# Substitutions at the interface of a VacJ minibinder

The minibinder covered two areas of the VacJ surface. One was a largely nonpolar loop and helix near the C-terminus of the target sequence, bordered by glutamates, where the binder's first and third helices lay. The other was a more polar, acidic patch that met the binder's N-terminal loop.

Target sequence: MKMLNRSAISVRLKQPFVDWVNGLDNAQEETVTLAEANQEATVYLVPELDGPEDLGALLEERYLDILENEWLSWEEDSRLWPDNPDRELFDRMIEIEPSFMAFDLDEQAPLMGLPMDEVLDLEAD

Starting binder, 81 residues: SKKKKTPDDLKIDILRELLSLLEDAQKNGNVDPEKRAEFIAIAEIIIDALENGDTSLSDETKFYYMGEILYFLKAVLAARQ

Predicted complex (target, then binder):
């Protein structure tokens, strides 16, 4: 295995987030439960964290990016996202679980990624 | 029921956008037509594999070509000025 020069944070959704999801489609479908919404948690690889102060600083800088990415996973139309998000809204909707060490069990393949901001920039023209 | 977008759903959405841009690139300039045609075919193959659950293409190969197509399109757009 390879030890990465990254930490990770796992995201779990809180009831206010699930309430927003259930408000998106008012008519014909069964509601999503908290347990169903959290079956497939998203992990964010972050720069190495040396303690709780580093986590706090990361969240202050990146909380909006995380929150919007979670909203995007459920609703592509950003006009339907909550208005004027702030750190307090993030804290009501998102629960964070940090993991300070991350290992890659795929020793042969390089870790690869697609720059999503560049994809979105091409779409916007 | 309401459902979170899966990793394969996201890959398909990205590839369909890249495919649309590849198709439009023919109209907008002096684009290498062989490379454009190759990337269109590759994108269609990957989309078909994802839609049908065909795992014969590795995740590494899919990410490699998505990156190569993105790089090609960035170069095409930069050259239009």
């Amino acid at each position: 295995m390879k030890m990465l020069n990254r930490s990770a944070i796992s995201v779990r959704l809180k009831q206010p987030f699930v309430d927003w999801v259930n408000g998106l489609d008012n008519a014909q479908e069964e509601t999503v439960t908290l347990a169903e919404a959290n079956q497939e948690a998203t992990v964010y690889l972050v720069p190495e964290l040396d303690g709780p102060e580093d986590l706090g600083a990361l969240l202050e800088e990146r909380y909006l990016d995380i929150l919007e990415n979670e909203w995007l996973s459920w609703e592509e139309d950003s006009r339907l996202w909550p208005d004027n998000p702030d750190r307090e809204l993030f804290d009501r909707m998102i629960e964070i679980e940090p993991s300070f060490m991350a290992f890659d069990l795929d020793e042969q393949a390089p870790l690869m990624g697609l720059p999503m901001d560049e994809v979105l920039d091409l779409e916007a023209d | 029921s309401k459902k979170k977008k899966t990793p394969d759903d996201l890959k398909i959405d990205i590839l369909r956008e890249l495919l649309s841009l590849l198709e439009d690139a023919q109209k907008n300039g002096n684009v290498d037509p062989e490379k454009r045609a190759e990337f269109i075919a590759i994108a269609e193959i990957i989309i078909d594999a994802l839609e049908n659950g065909d795992t014969s293409l590795s995740d590494e190969t899919k990410f490699y070509y998505m990156g190569e197509i993105l790089y090609f399109l960035k170069a095409v757009l930069a050259a239009r000025q």

All structures and outcomes were computed rather than measured, so each verdict on binding is a prediction from a modelled interface. Each mutant was compared with the parent sequence, meaning the best design up to that point. Substitutions always refer to the binder.

## 1. L18F

L18, in binder helix 1, had no consistent contact with the target. The L18F mutant ranked better and became the parent sequence. F18 packed against target L122, although binder K4 lost a hydrogen bond to the backbone of target E40. The larger aromatic side chain probably reached nonpolar surface that leucine could not.

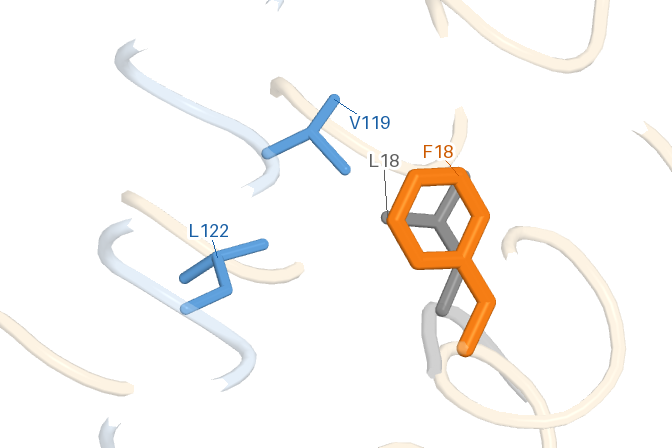
Close-up of L18F, with the old side chain in gray, the new one in orange and target residues V119 and L122 in blue. Each close-up shows one of several predicted models, with close polar atoms joined by dashes; the description keeps to bonds found in a majority of the models.

## 2. L73R

L73R replaced a helix 3 leucine that rested on target L122. The mutant was a far poorer predicted binder and was dropped. It could not be placed reliably on the target, so no contacts could be assigned. A long, charged side chain was probably a poor match for this nonpolar site, despite the acidic residues nearby.

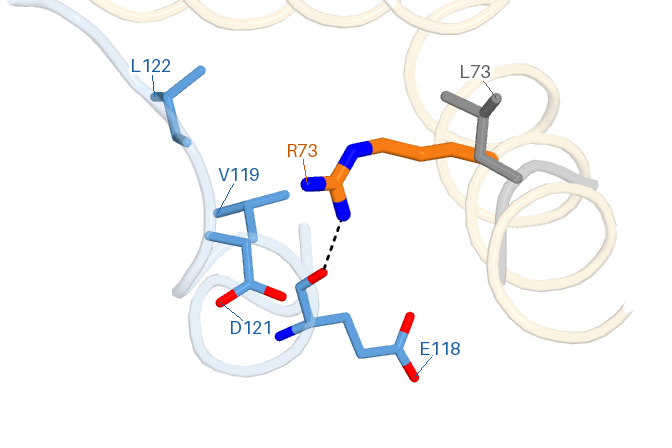
The L73R site with target residues E118, V119, D121 and L122.

## 3. E60V

Binder E60, in helix 3, lay against A109, P110 and M112 of the target loop. E60V left the ranking about the same and was not kept. Valine still met P110 and M112, and binder F18 gained contact with target V119. The carboxylate at position 60 seemed to contribute little.

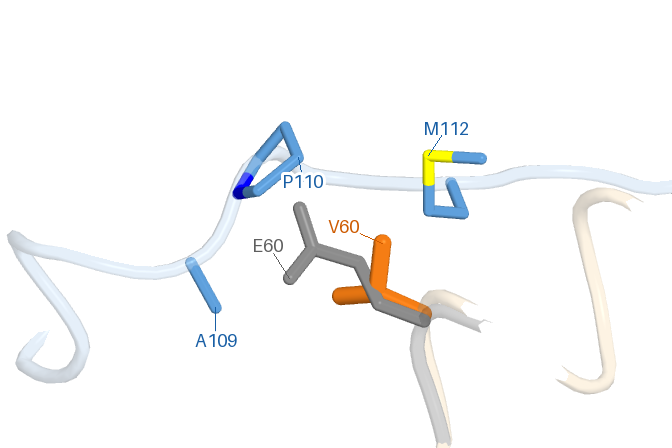
E60V beside target residues A109, P110 and M112.

## 4. K2E+E60D

K2, in the binder's N-terminal loop, touched target V21 and N22, while binder E60 touched target A109, P110 and M112. K2E+E60D ranked worse and was discarded. E2 lost the lysine's contacts and sat close to target E29, and the shorter D60 reached only M112. Charge repulsion and reduced packing were both plausible causes, but the two substitutions could not be separated.

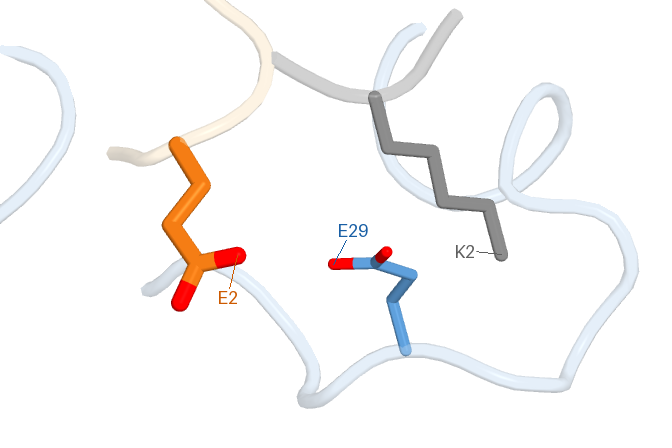
K2E near target E29, with the old binder superimposed on the new pose.

## 5. S1W+K74R

S1W changed the binder's first residue, which grazed target W74, and K74R changed a helix 3 lysine that packed against target E118 and formed a salt bridge with it. The result was a poorer predicted binder, and the parent sequence stood.

R74 preserved both interactions with E118, and W1 settled on target E36. Binder K4 regained its hydrogen bond to target E40, but binder K2 came away from target V21 and N22. The bulky tryptophan may have displaced the loop, though a cost from arginine could not be excluded.

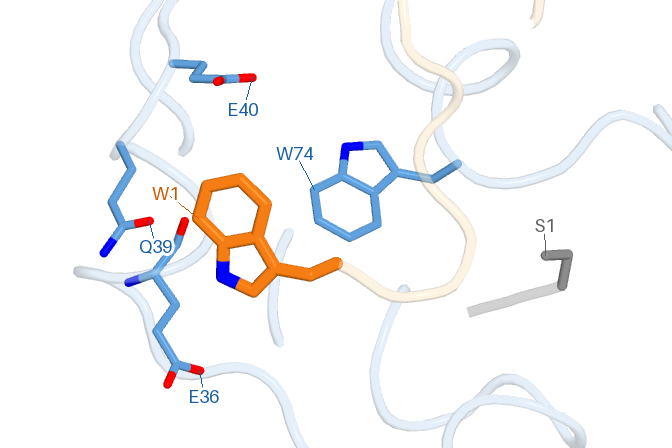
S1W with target E36, Q39, E40 and W74, the old binder overlaid on the new pose.

## 6. L10M+E17L

Both substitutions lay in binder helix 1, where L10 had no stable target contact and E17 packed against target E123. L10M+E17L ranked better, and both were carried forward.

L17 kept the contact with E123, and M10 brushed target L72. Binder K4 hydrogen-bonded to the target E40 backbone, while binder K5 and F18 gained packing on target S73 and V119, respectively. Removing a negative charge beside E123 was a likely benefit, but neither substitution was tested alone.

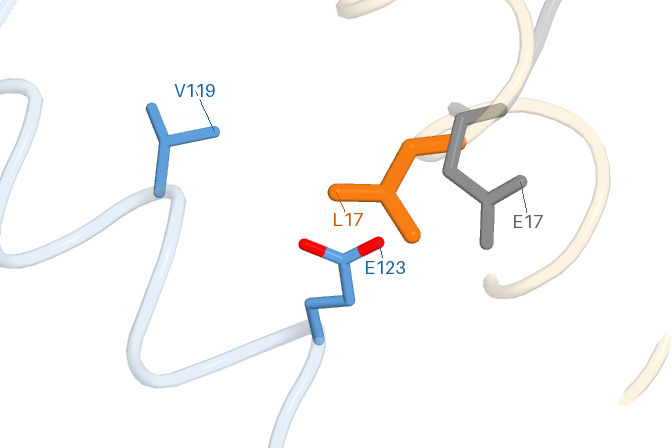
E17L with target residues V119 and E123.

## 7. S1H

In the new parent sequence, binder S1 made only glancing contact with target D25. The S1H mutant ranked about level and was not adopted. H1 formed a hydrogen bond through its backbone to target E29, while binder K2 lost packing on target N22 and V32. The gain and losses may have offset each other.

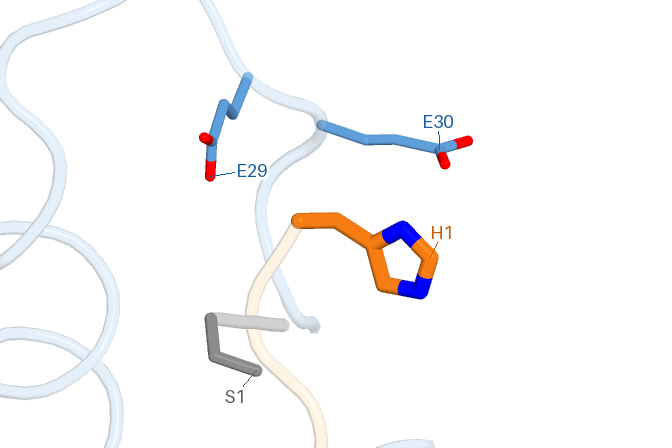
S1H near target E29 and E30, with the old binder superimposed on the new pose.

## 8. G67M

G67, in binder helix 3, only just reached target L114. Predicted binding was essentially unchanged by G67M, so glycine stayed. Methionine packed against target L114 and P115, which suggested there was room for a larger side chain. The contacts did not explain why the extra packing brought no gain.

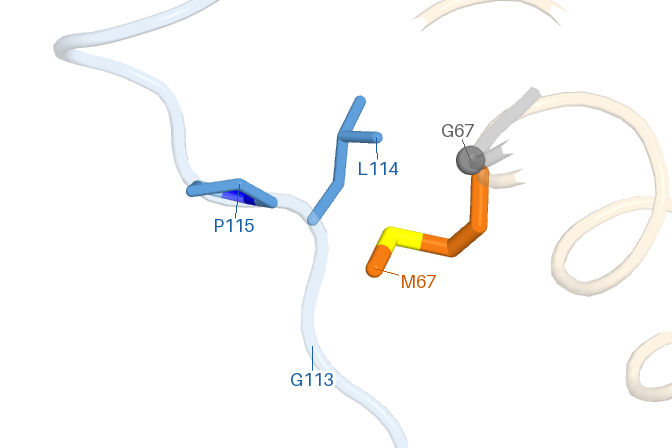
G67M alongside target G113, L114 and P115.

## 9. M66R

M66R put arginine in place of a helix 3 methionine that lay on target L114. This mutant ranked far worse and was set aside. No dependable bound arrangement emerged. As at binder position 73, the likely problem was a charged group where a nonpolar side chain had covered a target leucine, since shielding a charge from water is costly.

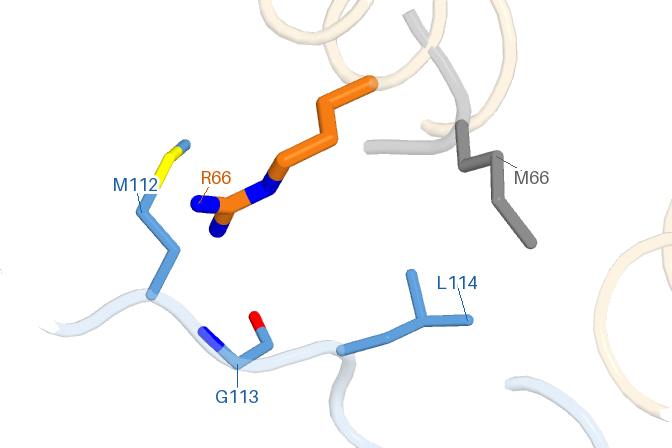
M66R overlaid on the parent sequence's pose, with target M112, G113 and L114.

## 10. L21I+L70Y

Binder L21, in helix 1, touched target L122, and binder L70, in helix 3, sat among target P115, E118, V119 and L122. L21I+L70Y was a much poorer predicted binder and was not kept.

I21 still met L122. Y70 retained the leucine's partners, added target L114 and hydrogen-bonded to E118. However, binder L73 lost its packing on L122, as did binder K74 on E118. Tyrosine may have been too large to let helix 3 sit closely, although the branching of I21 could also have contributed.

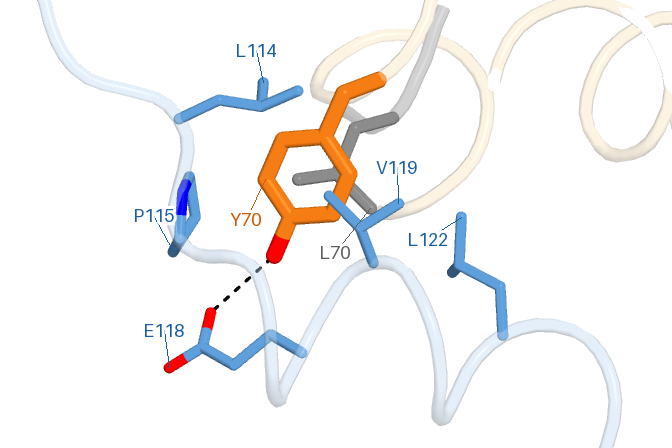
L70Y among target L114, P115, E118, V119 and L122.

## 11. E60R+L77N

These substitutions lay toward opposite ends of binder helix 3, where E60 contacted target P110 and M112, and L77 lightly touched target L122 and D125. E60R+L77N ranked about the same, leaving the parent sequence in place.

R60 lay against target A109 and M112. N77 packed on L122 and hydrogen-bonded to D125, while binder F18 lost contact with L122. Both positions seemed tolerant of polar residues, though opposing effects could have cancelled.

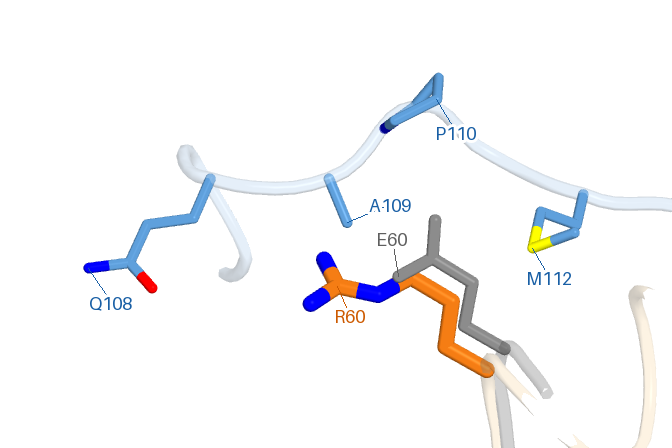
E60R with target Q108, A109, P110 and M112.

## 12. D13V

D13, in binder helix 1, held its negative charge close to target E76. D13V gave a better predicted binder, which became the parent sequence.

Valine itself scarcely touched E76. Binder K4 exchanged its hydrogen bond to the target E40 backbone for packing and a salt bridge with that residue, and binder K5 gained a hydrogen bond to the target L72 backbone. Binder K2 and F63 lost contact with target V32 and L114, respectively. Relief of charge repulsion probably mattered more than any packing by valine.

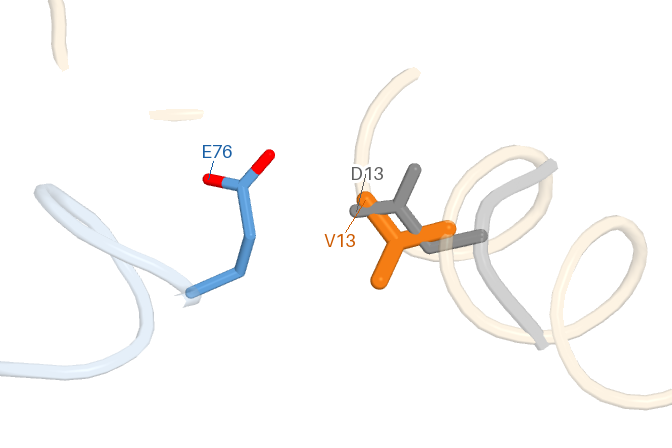
D13V next to target E76.

## 13. K2N+K5Q

K2N+K5Q replaced two lysines in the binder's loop. K2 had packed against target V21, N22 and E29, with hydrogen bonds to the latter two. K5 had hydrogen-bonded to the backbone of target L72 and S73 and formed a salt bridge with target E76. The mutant ranked worse and was dropped.

N2 touched only target V32. Q5 kept the backbone bond to S73 but lost the bond to L72, and a hydrogen bond replaced the E76 salt bridge. Binder K4 also lost packing on target E40. Either reduced packing or weaker attraction to this acidic patch could have been responsible.

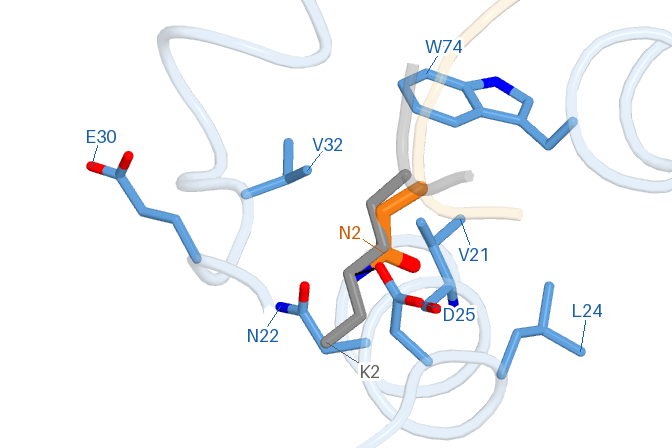
K2N with surrounding target residues, including V21, N22 and V32.

## 14. K5D+L73R

K5D reversed the charge of the loop lysine paired with target E76, and L73R replaced a helix 3 leucine lying on target L122. Together they ranked far worse and were not retained. The modelled complex was too uncertain to interpret. L73R alone had caused a large drop in mutant 2, so any added cost from aspartate repelling E76 remained unknown.

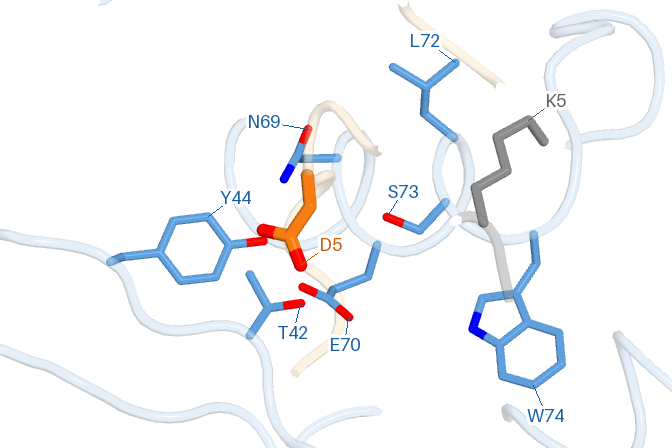
K5D overlaid on the parent sequence's pose, with target residues including T42, L72, S73 and W74.

## 15. K2L

K2L changed only the loop lysine that contacted target V21, N22 and E29. The mutant was a comparable predicted binder, and lysine was kept. L2 made no hydrogen bonds but packed against target V21 and L24, and binder V13 settled against target E76. Positive charge at position 2 thus appeared dispensable, perhaps as long as the side chain still packed on V21.

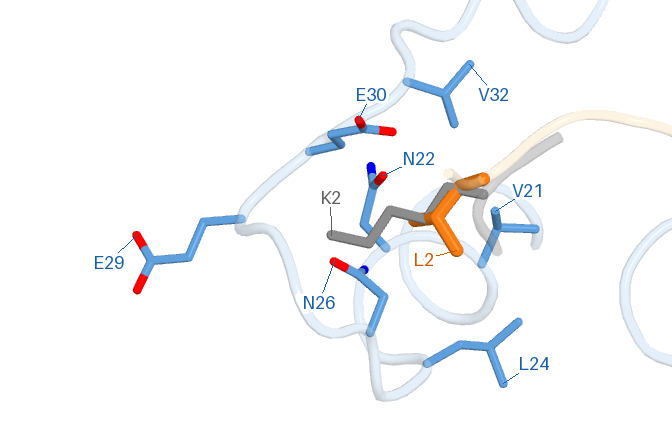
K2L with nearby target residues, including V21, N22, L24 and E29.

## 16. L21A+L70E

L21A shortened a helix 1 leucine touching target L122, and L70E replaced the helix 3 leucine surrounded by target P115, E118, V119 and L122. The pair made a far poorer predicted binder and was discarded.

A21 still reached L122, but E70 packed only on P115 and lay near the like charge of E118. Binder F18 lost contact with L122, binder K4 lost packing on target E40, and binder K5 lost its salt bridge to target E76. A new salt bridge from binder R80 to target D125 did not compensate. A carboxylate in this largely nonpolar site was the likelier cause, though it was not isolated.

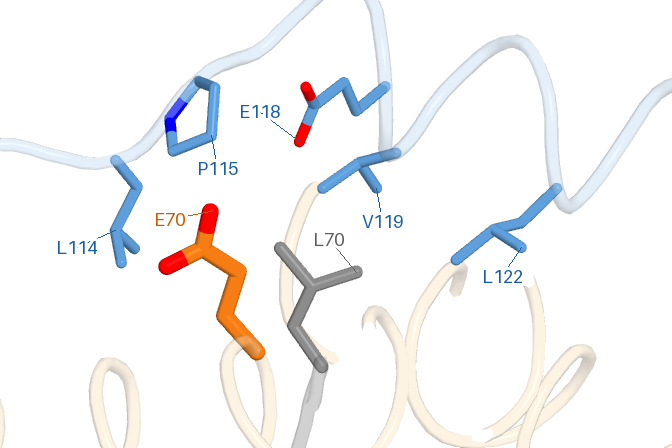
L70E among target L114, P115, E118, V119 and L122.

## 17. F63A

F63, in binder helix 3, lay over M112 and G113 of the target loop. With F63A the design ranked far worse, so phenylalanine remained. The mutant had no well-defined position on the target. Glycine leaves the backbone exposed, and the flat ring probably covered that surface in a way that alanine's methyl group could not.

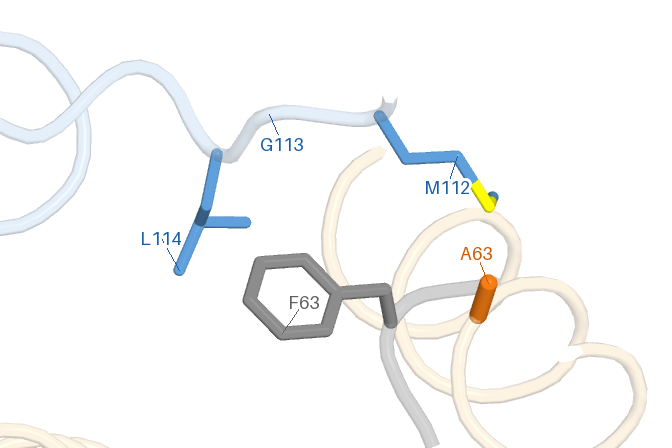
F63A superimposed on the parent sequence's pose, with target M112, G113 and L114.

## 18. K2A+K5L

In the binder's loop, K2 engaged target V21, N22 and E29, and K5 engaged target L72, S73 and E76. K2A+K5L ranked worse and was not carried forward.

A2 only skimmed the target. L5 kept its packing and backbone hydrogen bond with S73 but lost L72 and E76, and binder K4 lost its packing and salt bridge with target E40. Binder V13 and F63 gained packing on target E76 and L114, respectively. The missing salt bridges and the loosened contact at position 2 were both plausible causes.

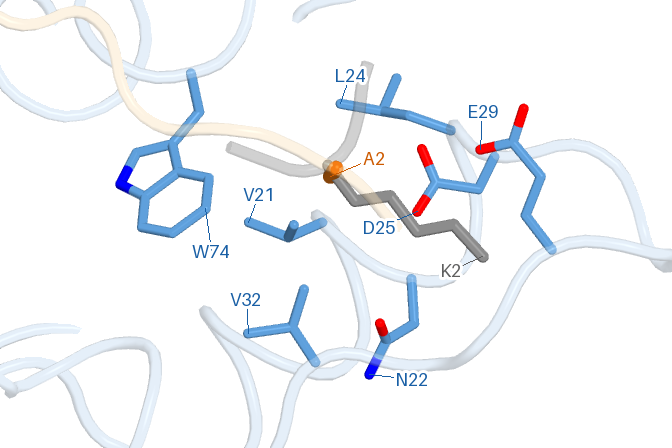
K2A with target residues including V21, D25, E29, V32 and W74.

## 19. L70E+L77V

Within binder helix 3, L70 contacted target P115, E118, V119 and L122, and L77 also rested on L122. L70E+L77V was a much poorer predicted binder and was not kept.

E70 retained only P115, and V77 made no lasting contact. Binder L17 gained contact with target V119, but binder K4 and K5 lost their salt bridges to target E40 and E76. The large drop shared with mutant 16 pointed to L70E, although it was never tested alone.

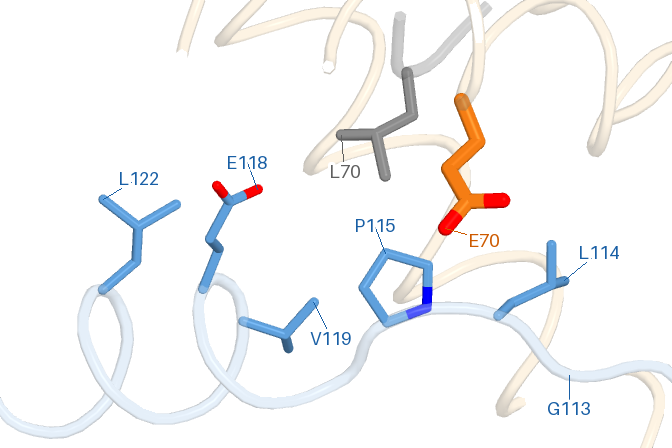
L70E with target G113, L114, P115, E118, V119 and L122.

## The final design and what the predictions favor

The best design was mutant 12, which carried L10M+D13V+E17L+L18F. It ranked far better than the starting binder, and its interface was predicted with confidence.

Final sequence: SKKKKTPDDMKIVILRLFLSLLEDAQKNGNVDPEKRAEFIAIAEIIIDALENGDTSLSDETKFYYMGEILYFLKAVLAARQ

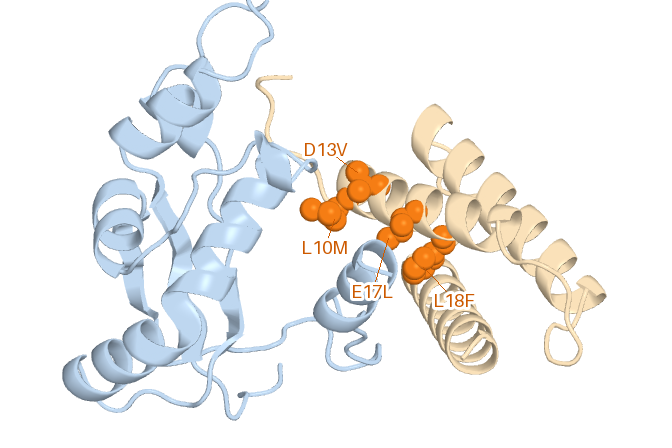
The whole final complex, with the target in pale blue, the binder in pale orange and side chains that differ from the start as orange spheres.

The predictions favor nonpolar coverage of the target from M112 to L122. In the binder, this means a large side chain such as phenylalanine at 63, nonpolar residues such as methionine at 66 and leucine at 73, and an aromatic ring at 18, with I14 and L21 packing alongside. Leucine also appears preferred at 70, although that evidence came from double substitutions. Arginine at 66 or 73, alanine at 63, and probably glutamate or tyrosine at 70 are best avoided.

Near the target's glutamates, the predictions favor removing like charges, with a neutral residue at binder position 13 and probably at 17. They also appear to favor lysines at binder positions 4 and 5, paired with target E40 and E76, and a side chain at 2, lysine or leucine, that packs on target V21. Binder positions 1, 60, 67 and 77 each accepted some substitutions without gain, so added contacts alone did not make a better predicted binder.